Q: What is the target, and where does the binder sit on it?

A: It is an ABM domain-containing protein from Brevibacillus. The modelled site spans helices, strands and a loop, mixing tyrosines and other hydrophobic residues with acidic ones.

Q: The target sequence is: MFVKVYKYRIKPDREQEYLEIQKAAESIYERFVDKQSVHLKSKEDDSTWMEIHWYKDEPTYDQAVQLINEQEELQQLYREFMDILVSEENVLEENYLQVLRFVRFIHRE

The starting binder, a nanobody, is: QVQLQESGGGLVQAGGSLRLSCAVSGIKNINGDNYWYRQAPGKQRELVAIISRDGSINYADSAKGRFTISRDNTKNTVYLQMDNLKPEDTAVYYCNAPIFDMLYWGQGTQVTVSS

How are its replacements judged?

A: Structures and outcomes alike come from computer predictions of the interface, with nothing measured in a lab. Each trial is compared with the working design, the best so far. Numbering is sequential along each chain and follows no antibody scheme.

Q: What do N96D, F100K and M102F do in the binder's CDR3 loop?

A: The starting design has no reliable placement on the target, so its contacts are unknown. The trio is expected to hurt. The variant cannot be placed either, leaving the cause open.

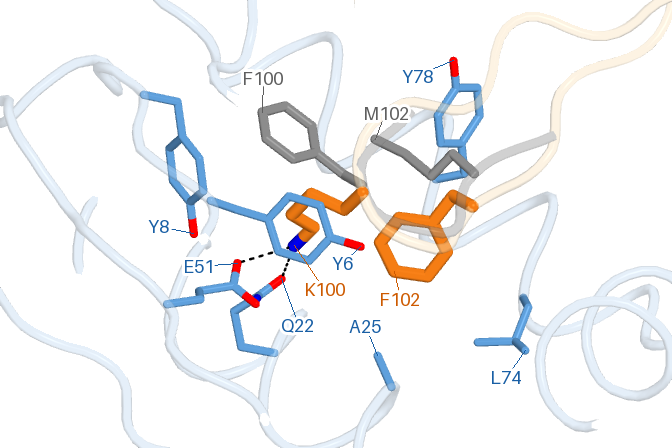
F100K and M102F are shown with old side chains in gray, new ones in orange, and target residues including Y6, Y8 and Y78 in blue. The close-ups each come from a single predicted structure, whose polar contacts are dashed; the discussion ignores those that don't recur across predictions.

Q: And I99L alone, in the same loop?

A: I99 has no known partners at this stage. Leucine is expected to hurt, with no dependable pose to explain why.

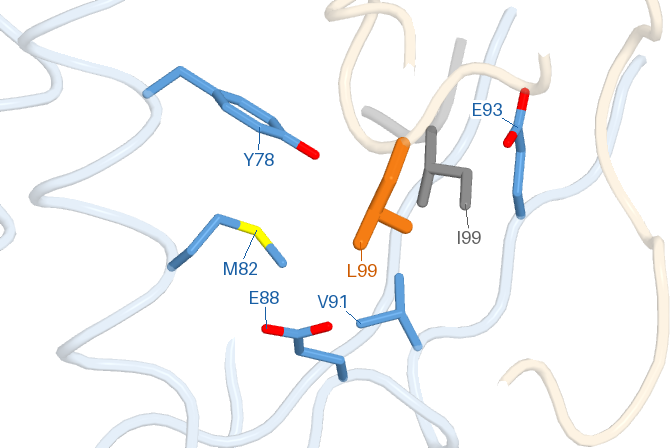
I99L is shown with target Y78, M82 and V91.

Q: What about L103P, also in CDR3?

A: The contacts of L103 are likewise unknown, and the replacement is expected to hurt. Proline removes a backbone NH and restricts the loop, but with placement still uncertain, that explanation is a guess.

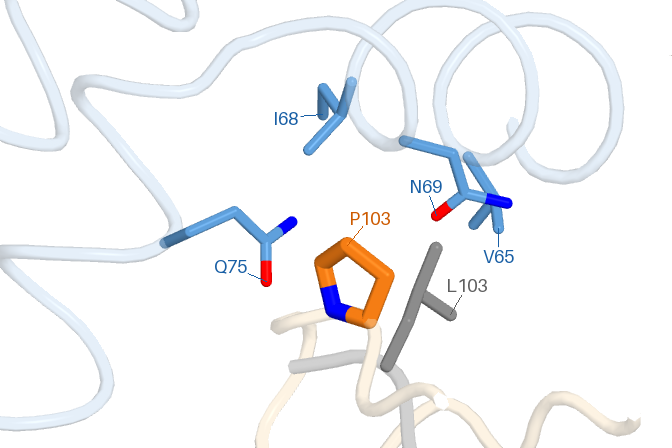
L103P is shown with target V65, I68 and N69.

Q: How does F100M fare?

A: This CDR3 phenylalanine has no assignable contacts. Replacing it is expected to help greatly, and the variant becomes the working design. A clear pose emerges, with M100 nestled against target Y6, Y78, M82 and V91 and its backbone hydrogen-bonded to target E93. A flexible hydrophobic chain probably fits where a rigid ring does not.

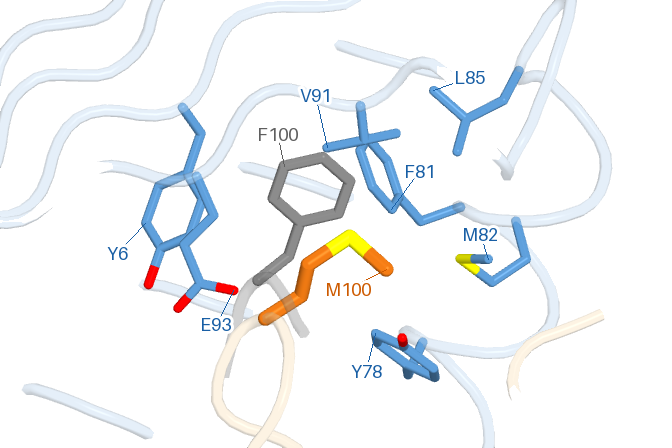
F100M is shown with target Y6, Y78, M82 and V91.

Q: What happens with I27L and N31D in CDR1, plus P98S and Y104F in CDR3?

A: I27 grazes target E89, and P98 grazes target V65. N31 hydrogen-bonds with target E93 and N95, while Y104 rests on target Y78 and hydrogen-bonds to it. The set is expected to hurt badly. The pose becomes uncertain, perhaps because aspartate faces an acidic strand and phenylalanine lacks tyrosine's hydroxyl.

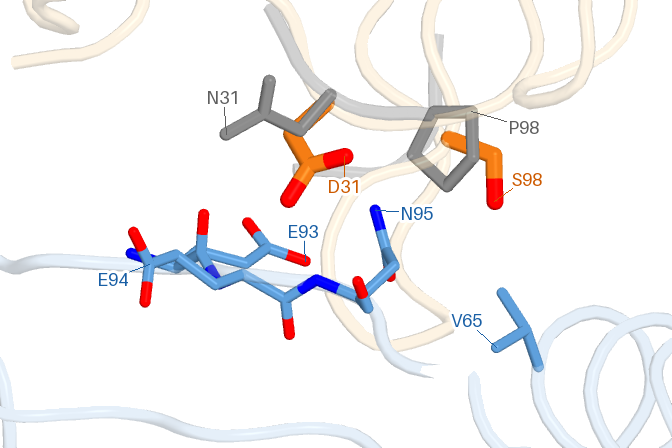
N31D and P98S, laid onto the earlier design's pose, are shown with target V65, E93 and N95.

Q: And G26S in CDR1, with L103S and Y104R?

A: G26 brushes target E88 and E89. L103 lies against target V65 and N69, its backbone bonded to the latter, and Y104 holds target Y78. These replacements are also expected to hurt greatly. No clear pose remains, possibly because packing against the helices is lost.

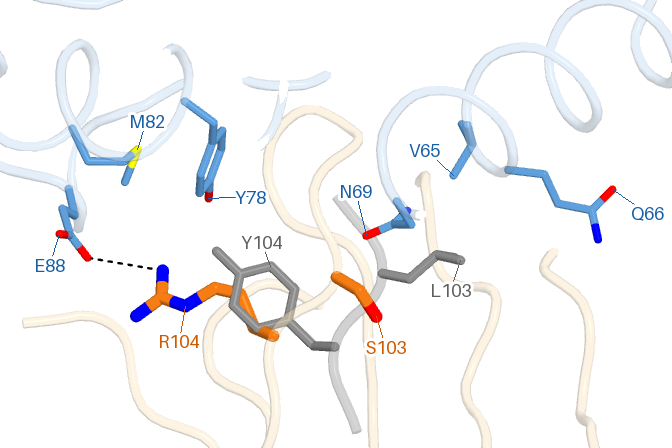
L103S and Y104R are shown with target V65, N69 and Y78.

Q: Suppose Y104R comes with G26T and I27M instead?

A: G26 and I27 only skim the target loop around E89, whereas Y104 engages target Y78. Again the combination is expected to hurt severely, and it cannot be placed. Arginine at 104 is a shared suspect, though it is not tested alone.

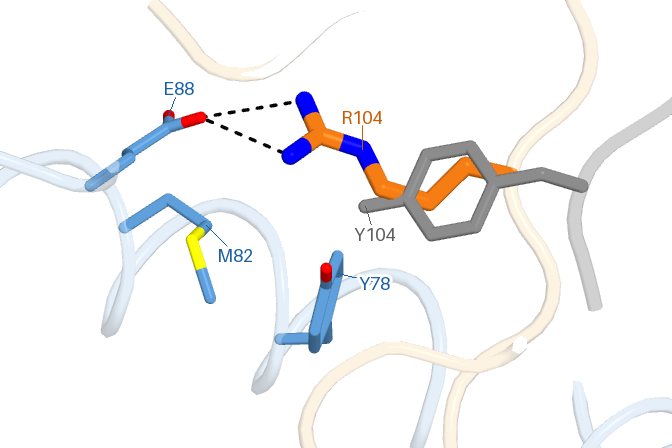
Y104R is shown with target Y78, M82 and E88.

Q: What of G26A, I27E, D101N and L103F?

A: Positions 26 and 27 skim that loop, and L103 meets target V65 and N69. D101, in CDR3, hydrogen-bonds to target Y6, Y29 and Y61, despite the like charge of target E93 nearby. This trial is expected to hurt a great deal, leaving no trustworthy pose. Asparagine may accept those bonds less well, and target E89 may repel the new glutamate.

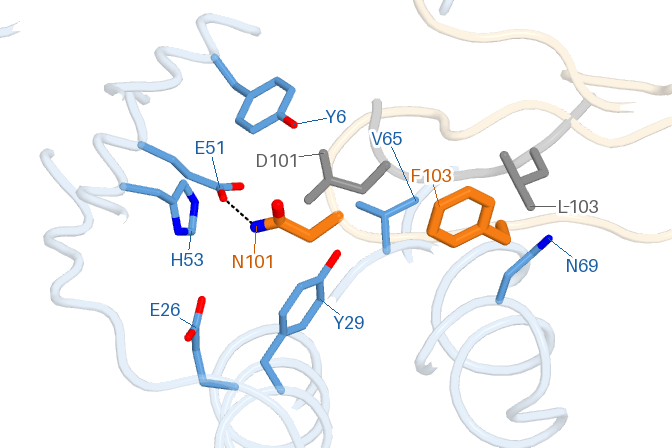
D101N and L103F are shown with target Y6, Y29, V65 and N69.

Q: How about G32S and D33R in CDR1, with L103Y?

A: G32 has no stable partner, D33 sits near the similarly negative target D62, and L103 meets target V65 and N69. Together they are expected to help, and all are carried forward. R33 forms a salt bridge with target D62, Y103 adds packing against target Q66, and S32 stays free. Turning repulsion into attraction is a plausible reason, though no replacement is isolated.

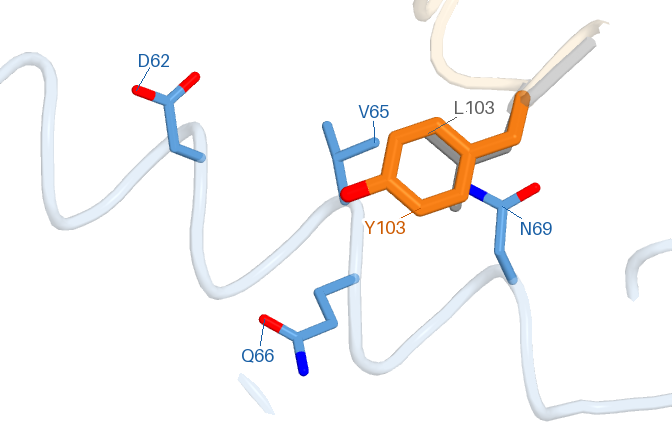
L103Y is shown with target D62, V65, Q66 and N69.

Q: What follows from G26R, I27N, R53N and Y103R?

A: G26 and I27 lightly touch the target loop. R53, in CDR2, forms salt bridges with target E58 and D62, and Y103 covers target V65, Q66 and N69. The group is expected to hurt heavily. Placement becomes unreliable, plausibly from losing both the bridges and the ring.

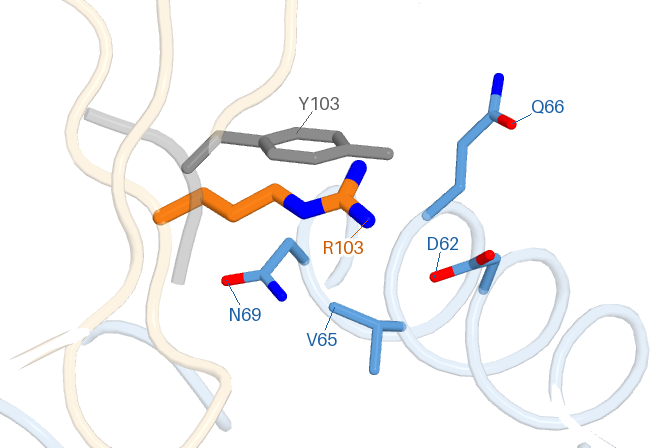
Y103R is shown with target V65, Q66 and N69.

Q: And G26A, N31D, Y103R and Y104F?

A: G26 borders the target loop, the N31 backbone bonds to target N95, and the tyrosines lie on the target's helices. Changing them is expected to hurt sharply, with no settled pose. N31D, Y103R and Y104F each recur from earlier setbacks, but their effects cannot be separated.

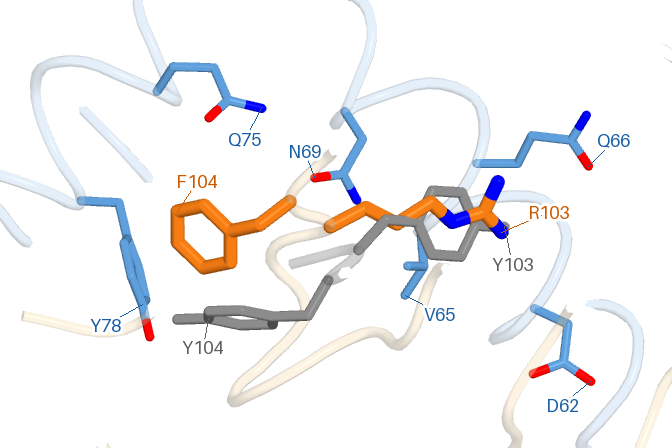
Y103R and Y104F are shown with target V65, N69 and Y78.

Q: What do G26A, R53S, M100D and D101G do?

A: G26 makes glancing contact, R53 pairs with target acids, M100 sits among target Y78, M82 and V91, and D101 bonds to the target's tyrosine cluster. This set is expected to hurt greatly. The pose is no longer defined, perhaps because a charge enters a hydrophobic patch while salt bridges and hydrogen bonds disappear.

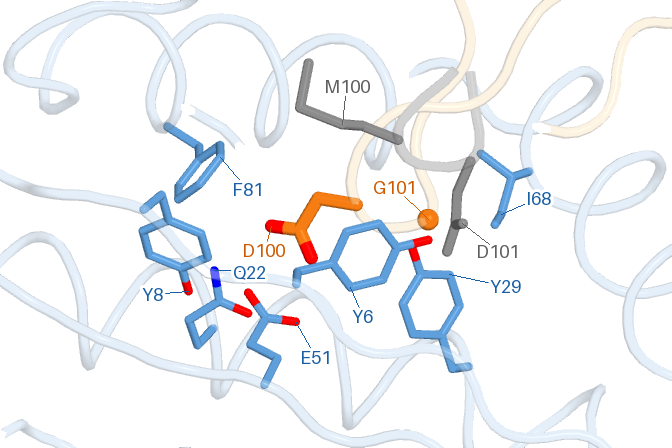
D101G and M100D are shown with target Y6, Y8, Y29 and F81.

Q: What about D101E by itself?

A: D101 hydrogen-bonds to target Y6, Y29 and Y61. Lengthening it is expected to hurt badly. E101 still bonds to target Y6 and Y29 but trades the bond with target Y61 for one with Y55. Since the charge is unchanged, the cluster probably suits aspartate's shorter reach.

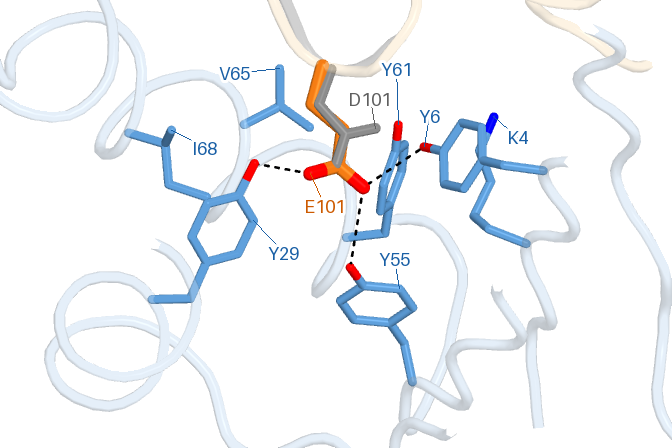
D101E is shown with target Y6, Y29, Y55 and Y61.

Q: And I27L and N29D in CDR1, with I99L?

A: All make faint contact: I27 with target E89 and V91, N29 with target E93, and I99 with target Y78 and E93. The trio is expected to hurt severely. The binder shifts, L99 meets target M82 and V91, positions 27 and 29 disengage, and N31 loses its bond to target N95. Repulsion between binder D29 and target E93 may contribute, as may I99L, unfavorable earlier on its own.

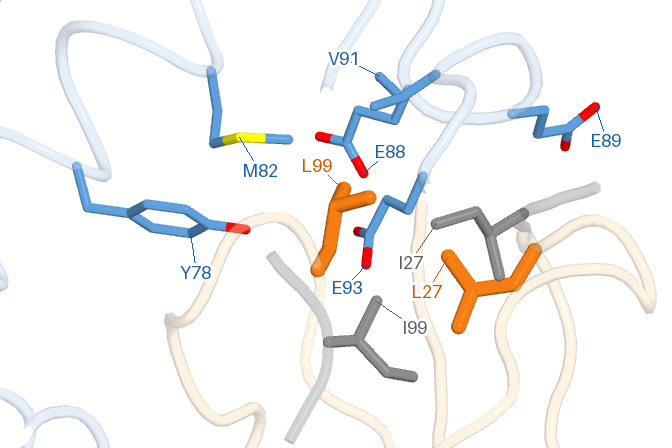
I99L and I27L are shown with target Y78, M82, E89 and V91.

Q: What does I27V do alone?

A: I27 brushes target E89 and V91. Valine is expected to make little difference, so isoleucine stays. V27 still grazes target E89, suggesting that the extra carbon matters little at this edge.

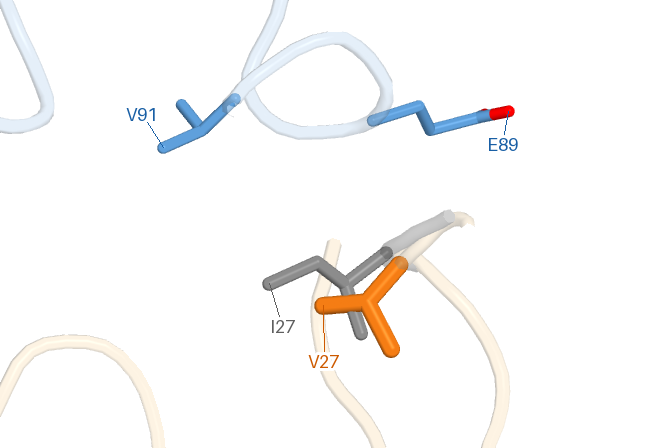
I27V is shown with target E89 and V91.

Q: How do N29Q, N31S, P98V and Y104H fare?

A: N29 skims target E93, N31 bonds to target N95, P98 grazes target V65, and Y104 holds target Y78. The set is expected to help greatly and joins the working design. Q29 lies against target E93 and bonds to its backbone. S31 lets go, while binder S32 bonds to target N95. V98 brushes target Y61 and V65, and H104 preserves both packing and hydrogen bonding with target Y78. Glutamine's longer reach may matter, but the credit belongs to the group.

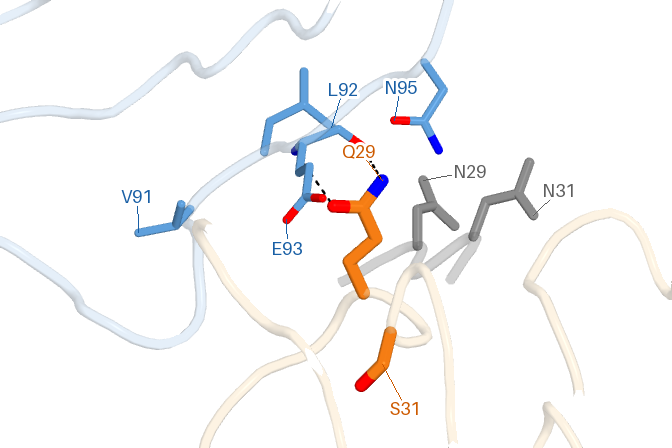
N29Q and N31S are shown with target V91, L92, E93 and N95.

Q: What about I99H, D101Y, M102A and Y103L?

A: I99 skims target Y78 and E93, and D101 bonds to the tyrosine cluster. M102 rests on target L74, Q75 and Y78, and Y103 on target V65 and N69. These replacements are expected to hurt a great deal. H99 gains hydrogen bonds, but Y101 makes none to the cluster, A102 reaches only target Y78, and the backbone bonds to target N69 vanish. Those losses probably outweigh the gains.

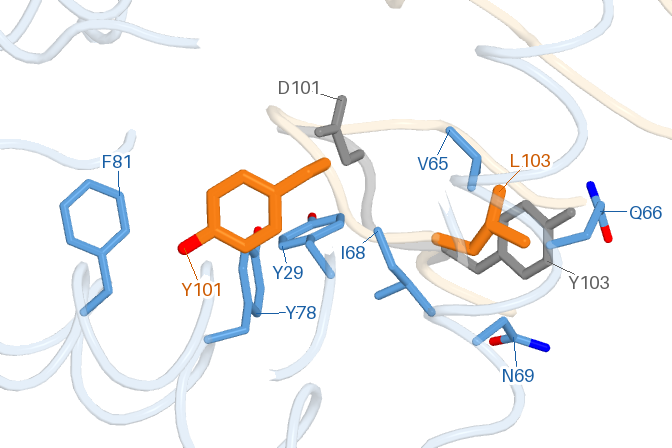
D101Y and Y103L are shown with target Y29, V65, N69 and Y78.

Q: Which design is best overall?

A: The one carrying N29Q, N31S, G32S, D33R, P98V, F100M, L103Y and Y104H is predicted to be far better than the start, with a confidently modelled interface. Its sequence is: QVQLQESGGGLVQAGGSLRLSCAVSGIKQISSRNYWYRQAPGKQRELVAIISRDGSINYADSAKGRFTISRDNTKNTVYLQMDNLKPEDTAVYYCNAVIMDMYHWGQGTQVTVSS

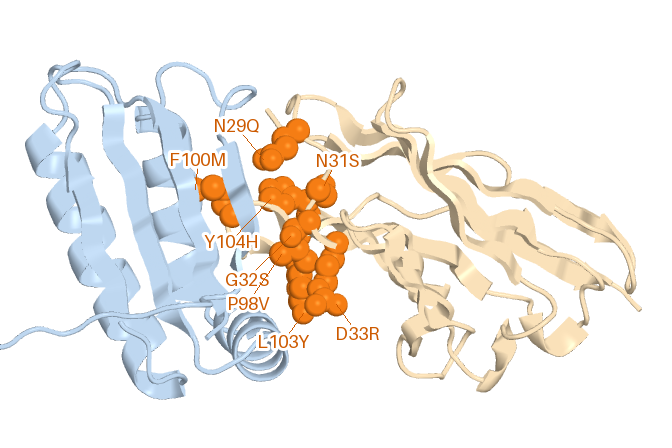
The final complex is shown with the target pale blue, the binder pale orange, and side chains that differ from the start as orange spheres.

Q: What does this target want from a binder?

A: The predictions favor an interface centered on CDR3. The clearest evidence supports flexible, hydrophobic methionine at 100 and short, acidic aspartate at 101, facing target Y6, Y29 and Y61. Grouped replacements suggest a long hydrophobic chain at 102, tyrosine at 103, and a hydrogen-bonding ring at 104 beside target Y78. In CDR1, they favor glutamine at 29 and serine at 32 along the target strand, and arginine at 33 facing target E58 and D62.

The predictions argue against phenylalanine at 100, glutamate at 101, leucine at 99 and proline at 103. Less certainly, they disfavor acids in CDR1 or at 100, arginine at 103 or 104, and removing the binder's R53.